User: What chemical problem does this site on dihydroneopterin aldolase pose for a minibinder?

Reply: It mixes exposed backbone, nonpolar side chains and polar groups across helices, strands and loops. A binder has to cover the greasy parts while compensating any polar group it takes away from water. Every structure and binding outcome here comes from computation, not measurement.

User: These are the sequences.

Target: MPTSREVAIFEAGIKLGALYHQFVGTPVSLESAELLERAIERSVLSQPFVKSVHVSINKDLIKKSENRFGYCELEGKMLQVELFVEVEGETVRALLEVDETGYPLMRLEE

Starting binder: RRRRWPRRRRFVDDDGNVWFVLVTPDGLVLFWRIPPGGPIELFVVDLRDNPRTLEEVLDLMERGDDRRLVRLRDELAAAQR

In silico complex, binder last:
């Protein structure tokens, strides 16, 4: 029988993975980034066990990646996500952020 | 169900503008207008405030042609006003 904490960890991983695969590849611009951040947050908040989520899209990376029309495809390296999941009183904090090599890494925090 | 759920798609309107659409499982519909027909724009519709159901929208995403998606866009945009 998995503990509530084990379930919360599992759910946090599923939520981050789903968010990543759902939104990576969508169009983004400096002007639309904030609306997209709020939309991603809204989508994730609607899911079971999610207590809170914060999404930030790196605008510097958008600017470096934008085409001549002022937009790019959202990449994982542009995403920063803080997710809190709670199952039966057990809360888990999970992050999506770039590591020191620029790799978008999903990890747990105490 | 076993089929891949079509959640994102492109379509072209009568003026030749390219659009990108994404539907989330919780009922958000995101529409982007893609250049060069103008600057990129994003608008978001919440189906919880709309008579269209999520299932109807997903069916149109999978089975509809561009003309049906233009009508969906116009219908959802009008409801947002």
């Amino acid at each position: 029988m998995p503990t509530s904490r084990e379930v919360a960890i599992f759910e946090a991983g599923i939520k981050l993975g789903a968010l990543y695969h759902q939104f990576v590849g969508t169009p983004v611009s400096l002007e639309s980034a904030e609306l997209l951040e709020r939309a991603i947050e809204r989508s994730v908040l609607s899911q079971p066990f999610v207590k809170s989520v914060h999404v930030s899209i790196n605008k510097d990376l958008i600017k470096k990646s934008e085409n001549r029309f002022g937009y790019c495809e959202l990449e994982g390296k542009m995403l920063q996500v803080e997710l809190f999941v709670e199952v039966e009183g057990e809360t888990v904090r999970a992050l999506l952020e770039v590591d020191e090599t620029g790799y978008p890494l999903m990890r747990l925090e105490e | 169900r076993r089929r891949r759920w079509p959640r994102r798609r492109r379509f072209v309107d009568d003026d030749g503008n390219v659009w990108f659409v994404l539907v989330t499982p919780d009922g958000l519909v995101l529409f982007w207008r893609i250049p060069p027909g103008g600057p990129i724009e994003l608008f978001v519709v919440d189906l919880r405030d709309n008579p269209r159901t999520l299932e109807e929208v997903l069916d149109l995403m999978e089975r509809g042609d561009d003309r049906r998606l233009v009508r969906l866009r116009d219908e959802l945009a009008a409801a947002q006003r």

What does L to I at position 30, in the binder's third strand, do?

Reply: It gives a large predicted loss. Leucine only grazes target L36 and A39, whereas isoleucine meets target F23. Binder L28, L42 and V44 each lose a helix contact, so branching nearer the backbone may disturb how the sheet sits.

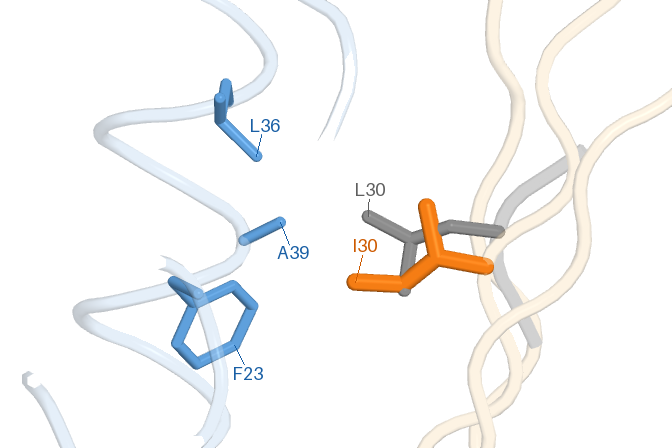
L to I at position 30 near target F23, L36 and A39, with the old side chain gray, the new one orange and target residues blue. Here and below, any dashes link polar atoms that lie close in one sampled model; the text counts only contacts that most of the models share.

User: And D to T at loop position 26?

Reply: This variant is predicted to bind better and becomes the baseline. Aspartate hydrogen-bonds to target S43, while threonine bonds to and rests against target S46. A neutral, branched residue may be easier to bury against this helix than a charged one.

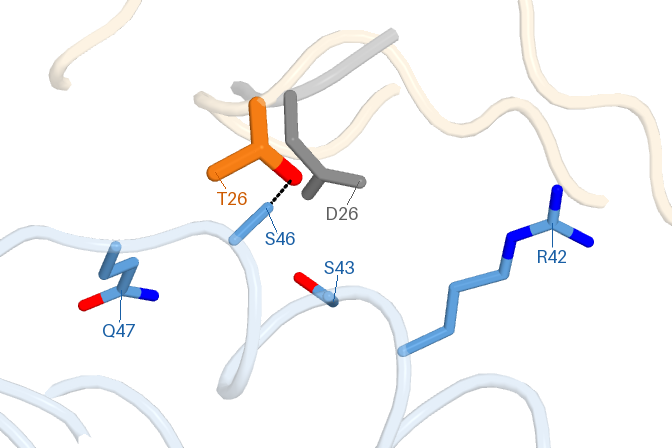
D to T at position 26, beside target R42, S43, S46 and Q47.

User: What about L to I at position 28, in the third strand?

Reply: Predicted binding is essentially unchanged, so leucine stays. Contact moves from target A39 to R42 and S43, apparently an even trade.

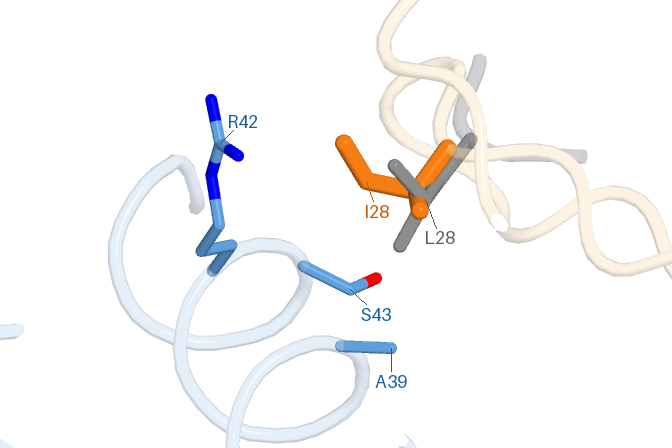
L to I at position 28, with target A39, R42 and S43.

User: Suppose we combine P to Y at position 6, F to E at 20, L to V at 30 and I to V at 40?

Reply: The predicted loss is large, and the binder can no longer be placed reliably. In the baseline these residues touch target Q22, T26, P27, F23 and Y71. Putting a charge where binder F20 covers target P27 could be costly, but no mutation can be singled out.

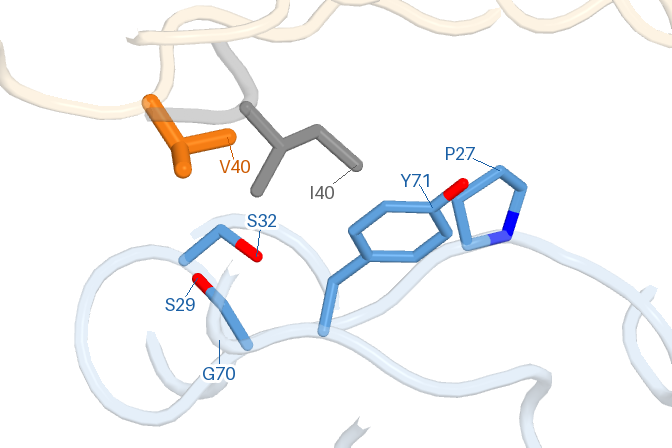
I to V at position 40, near target P27, S29, S32 and Y71.

User: How does R to M at position 8, in the first strand, fare?

Reply: It is predicted to weaken binding greatly. Arginine hydrogen-bonds to the backbone of target H21, Q22 and V24. Methionine lies against target T26 and P27 but has no side-chain donor, which probably leaves those backbone carbonyls unsatisfied.

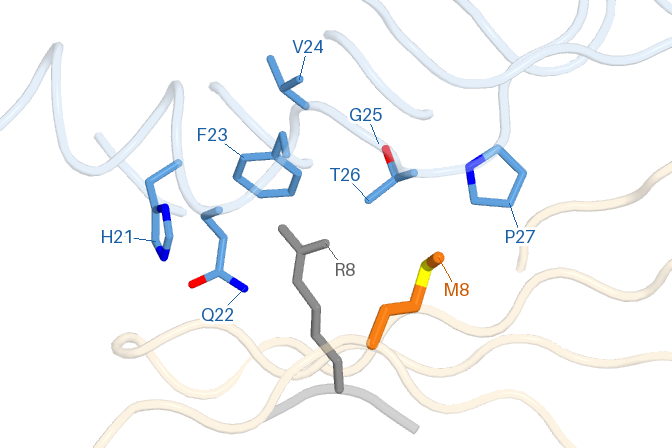
R to M at position 8, alongside target H21 through P27.

User: What happens with I to M at loop position 40?

Reply: There is a predicted gain, and methionine joins the baseline. It keeps isoleucine's contacts with target P27 and Y71 and also reaches V28. The longer, flexible chain seems to fit this patch better, even though binder R8 loses its bond to target V24.

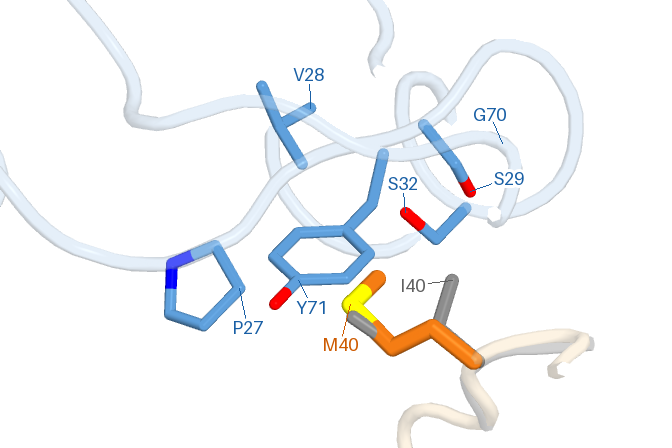
I to M at position 40, among target P27, V28, S29 and Y71.

User: What about W to E at position 5, P to A at 6, P to T at 25 and L to F at 28?

Reply: Together they are predicted to strengthen binding, and all are carried forward. Position 5 stays clear of the target, while binder A6 now touches target Q22. Binder T25 forms a backbone hydrogen bond to that glutamine, plausibly helped by replacing proline, which lacks an amide hydrogen. Binder F28 covers target R42 and S43, where leucine covers A39 and R42. Binder T24 also gains contacts with target F23 and S43. The credit belongs to the set.

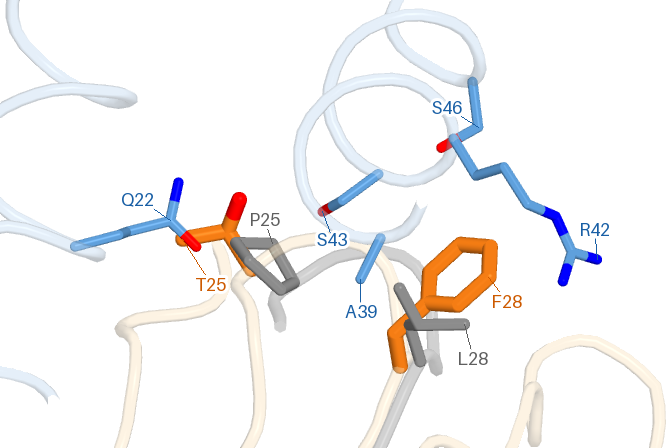
L to F at position 28 and P to T at 25, with target Q22, A39, R42 and S43.

User: And F to K at position 28?

Reply: That variant is predicted to bind worse. Lysine still touches target R42 and S43 and adds a hydrogen bond to S46, but binder V44 loses target L35 and A39. A positive charge beside the target's arginine may outweigh the new bond.

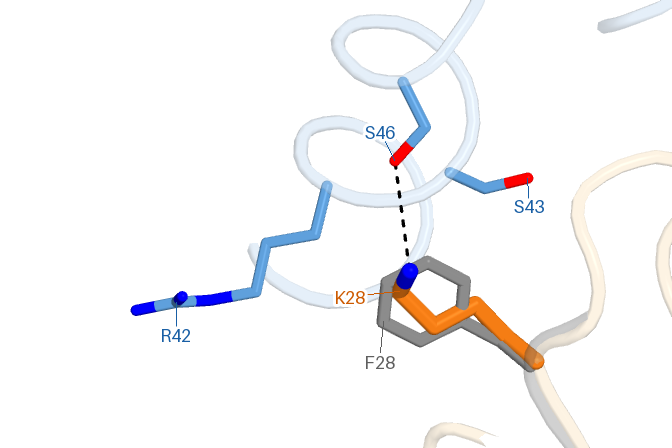
F to K at position 28, next to target R42, S43 and S46.

User: Take A to V at position 6, R to K at 8, L to F at 22 and L to Q at 42.

Reply: A large predicted loss follows. Binder V6 leaves target Q22, and K8 misses the backbone of target H21. In the second strand, binder F22 extends from target F23 to Q22 and T26. In the fourth, binder Q42 keeps target L35 but gives up S32 and L36. Both backbone bonding and nonpolar cover thin out, so the cause is unresolved.

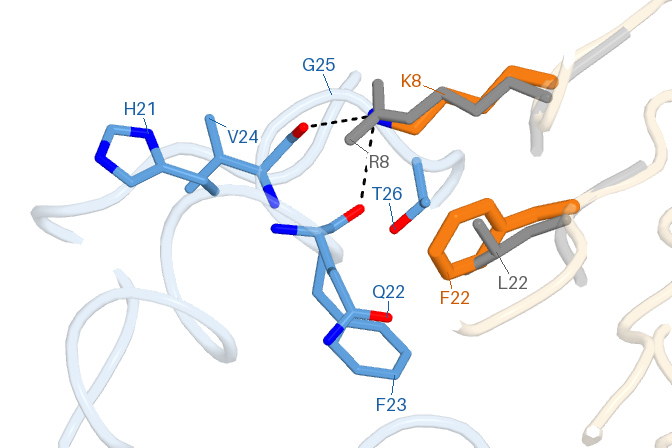
R to K at position 8 and L to F at 22, with target H21 through T26.

User: How about R to Q at position 8, L to Y at 30, L to I at 42 and V to Y at 44?

Reply: Binding is predicted to be far worse. Binder Q8 retains only the backbone bond to target Q22, and I42 loses target S32. Binder Y30 bonds to the backbone of target A39, while Y44 swaps target L35 and A39 for R42. The tyrosines may crowd the helix, though their effect cannot be separated from the arginine's removal.

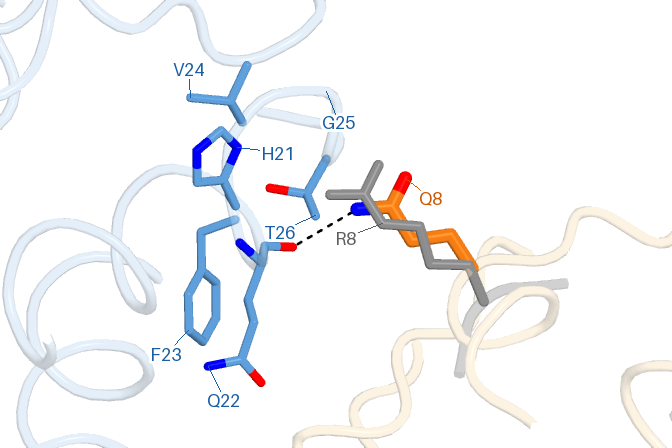
R to Q at position 8, beside target H21, Q22 and V24.

User: What does R to K at position 1 do?

Reply: It makes no real difference to predicted binding, and arginine stays. This terminal residue only brushes target P48, and lysine finds no lasting partner, so little seems to depend on it.

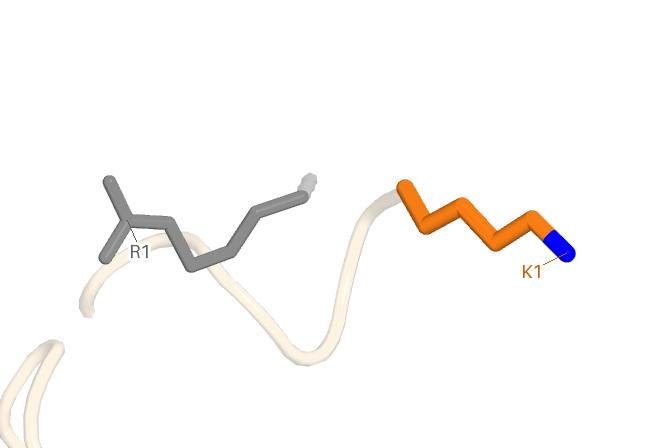
R to K at position 1, with the old binder overlaid on the new pose and no target residue near enough to draw.

User: Consider A to T at position 6, I to L at 34, L to Q at 42 and R to G at 48.

Reply: The combination is predicted to weaken binding. Binder T6 loses target Q22, L34 adds target P27 to its Y71 contact, and Q42 again holds only target L35. Glycine removes a positive charge near target R42, but also a contact with target S46. Polar glutamine on a leucine-rich patch is a plausible, unisolated cause.

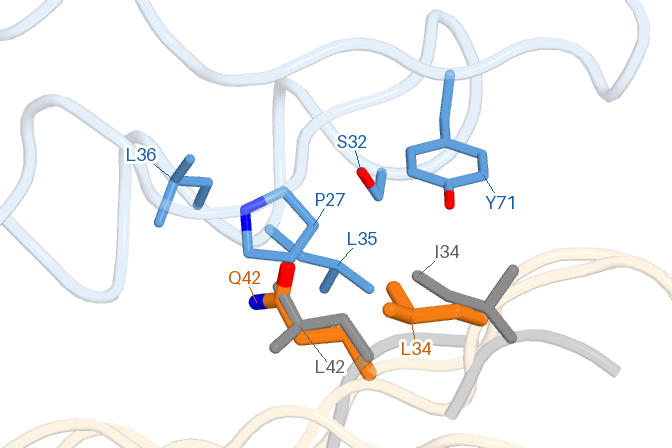
L to Q at position 42 and I to L at 34, with target P27, S32, L35, L36 and Y71.

User: And L to Y at position 42, alone?

Reply: It brings a large predicted loss. Leucine nestles against target S32, L35 and L36, while tyrosine touches only L35. Binder T24 and T26 also lose bonds to target S43 and S46, respectively. Every replacement tried here covers less of the patch, suggesting that leucine's shape matters along with its greasiness.

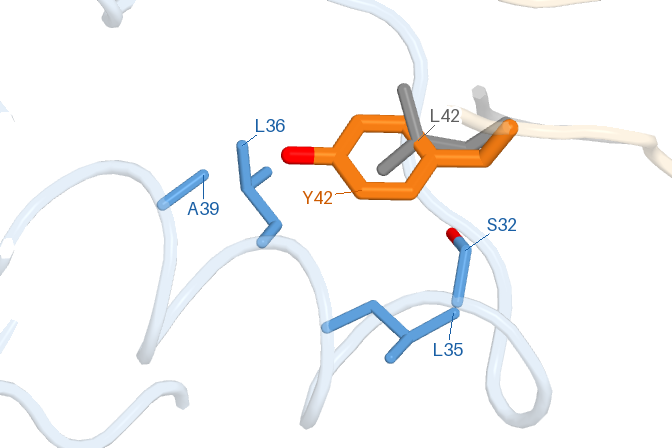
L to Y at position 42, by target S32, L35, L36 and A39.

User: What about T to P at position 25, T to D at 26, F to L at 28 and E to R at 56?

Reply: This variant is predicted to bind worse. Binder P25 loses the backbone bond to target Q22, D26 bonds to target S43 and S46 but leaves Q47, and L28 shifts back to target A39. Helix position 56 stays away from the interface. The loss fits the reversal of earlier mutations without showing which matters most.

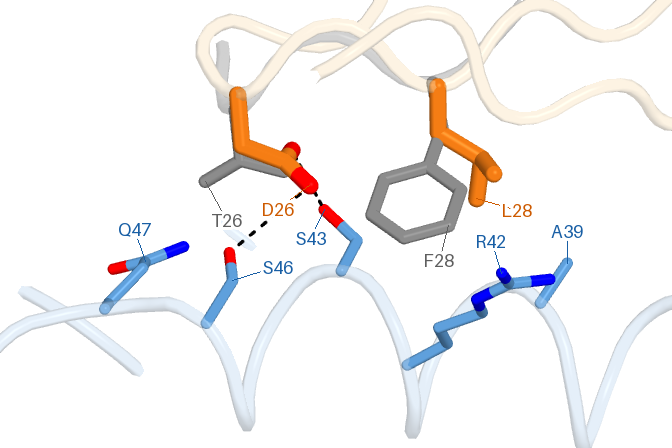
T to D at position 26 and F to L at 28, with target A39, R42, S43, S46 and Q47.

User: How does T to V at position 26 compare?

Reply: Predicted binding holds about level, and threonine remains. Valine has a similar shape and touches target S43 and Q47, but lacks the hydrogen bonds to S43 and S46. Those bonds therefore look dispensable, and threonine's advantage over aspartate may lie in shape or neutrality.

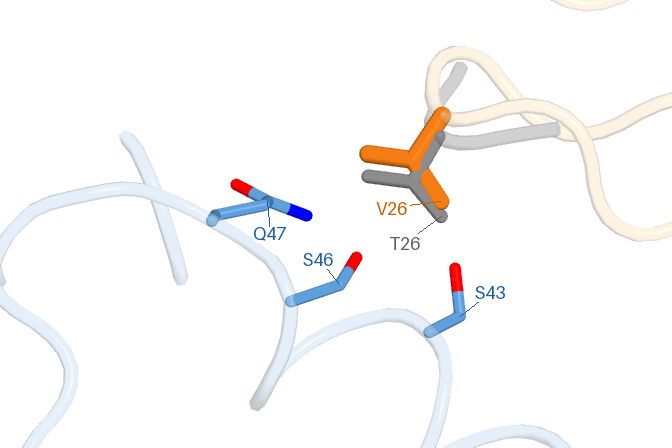
T to V at position 26, near target S43, S46 and Q47.

User: And I to E at position 34, in the third strand?

Reply: The result is a large predicted loss, with no dependable bound arrangement. Isoleucine lies against target Y71. Glutamate probably pays heavily to shed water there, though there are no new contacts to check that against.

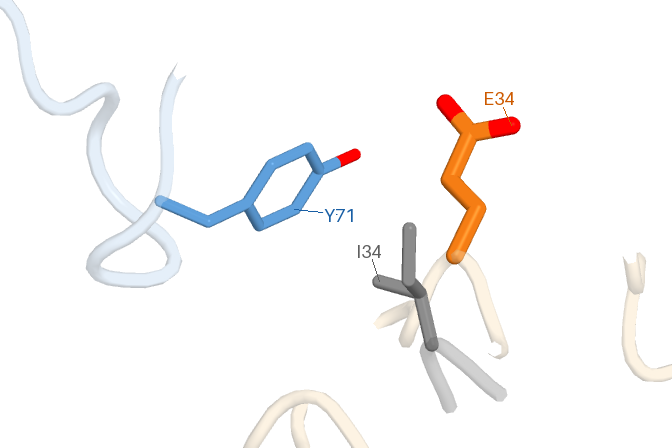
I to E at position 34, beside target Y71.

User: Which design is best overall, and what does this target want?

Reply: The best design is: RRRREARRRRFVDDDGNVWFVLVTTTGFVLFWRIPPGGPMELFVVDLRDNPRTLEEVLDLMERGDDRRLVRLRDELAAAQR

It carries E5, A6, T25, T26, F28 and M40, has a confidently modelled interface, and is predicted to bind far better than the start.

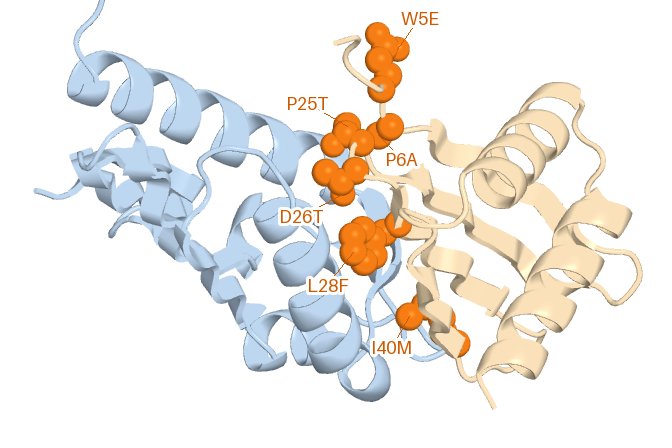
The whole final complex, with the target pale blue, the binder pale orange and side chains differing from the start as orange spheres.

The predictions favor arginine at binder position 8, bonding to the backbone of target H21, Q22 and V24. They favor nonpolar cover from binder M40 and I34 around target Y71, and leucine at 42 against target S32, L35 and L36. Binder F20 and W32 also cover target P27, and D46 forms a salt bridge with target R42, though none is tested alone.

Along the target's helix, the predictions favor a small, neutral, branched residue at binder position 26, a hydrophobic one at 28 and leucine at 30. They disfavor removing the arginine at 8, aspartate at 26, lysine at 28, isoleucine at 30, tyrosine at 42 and glutamate at 34.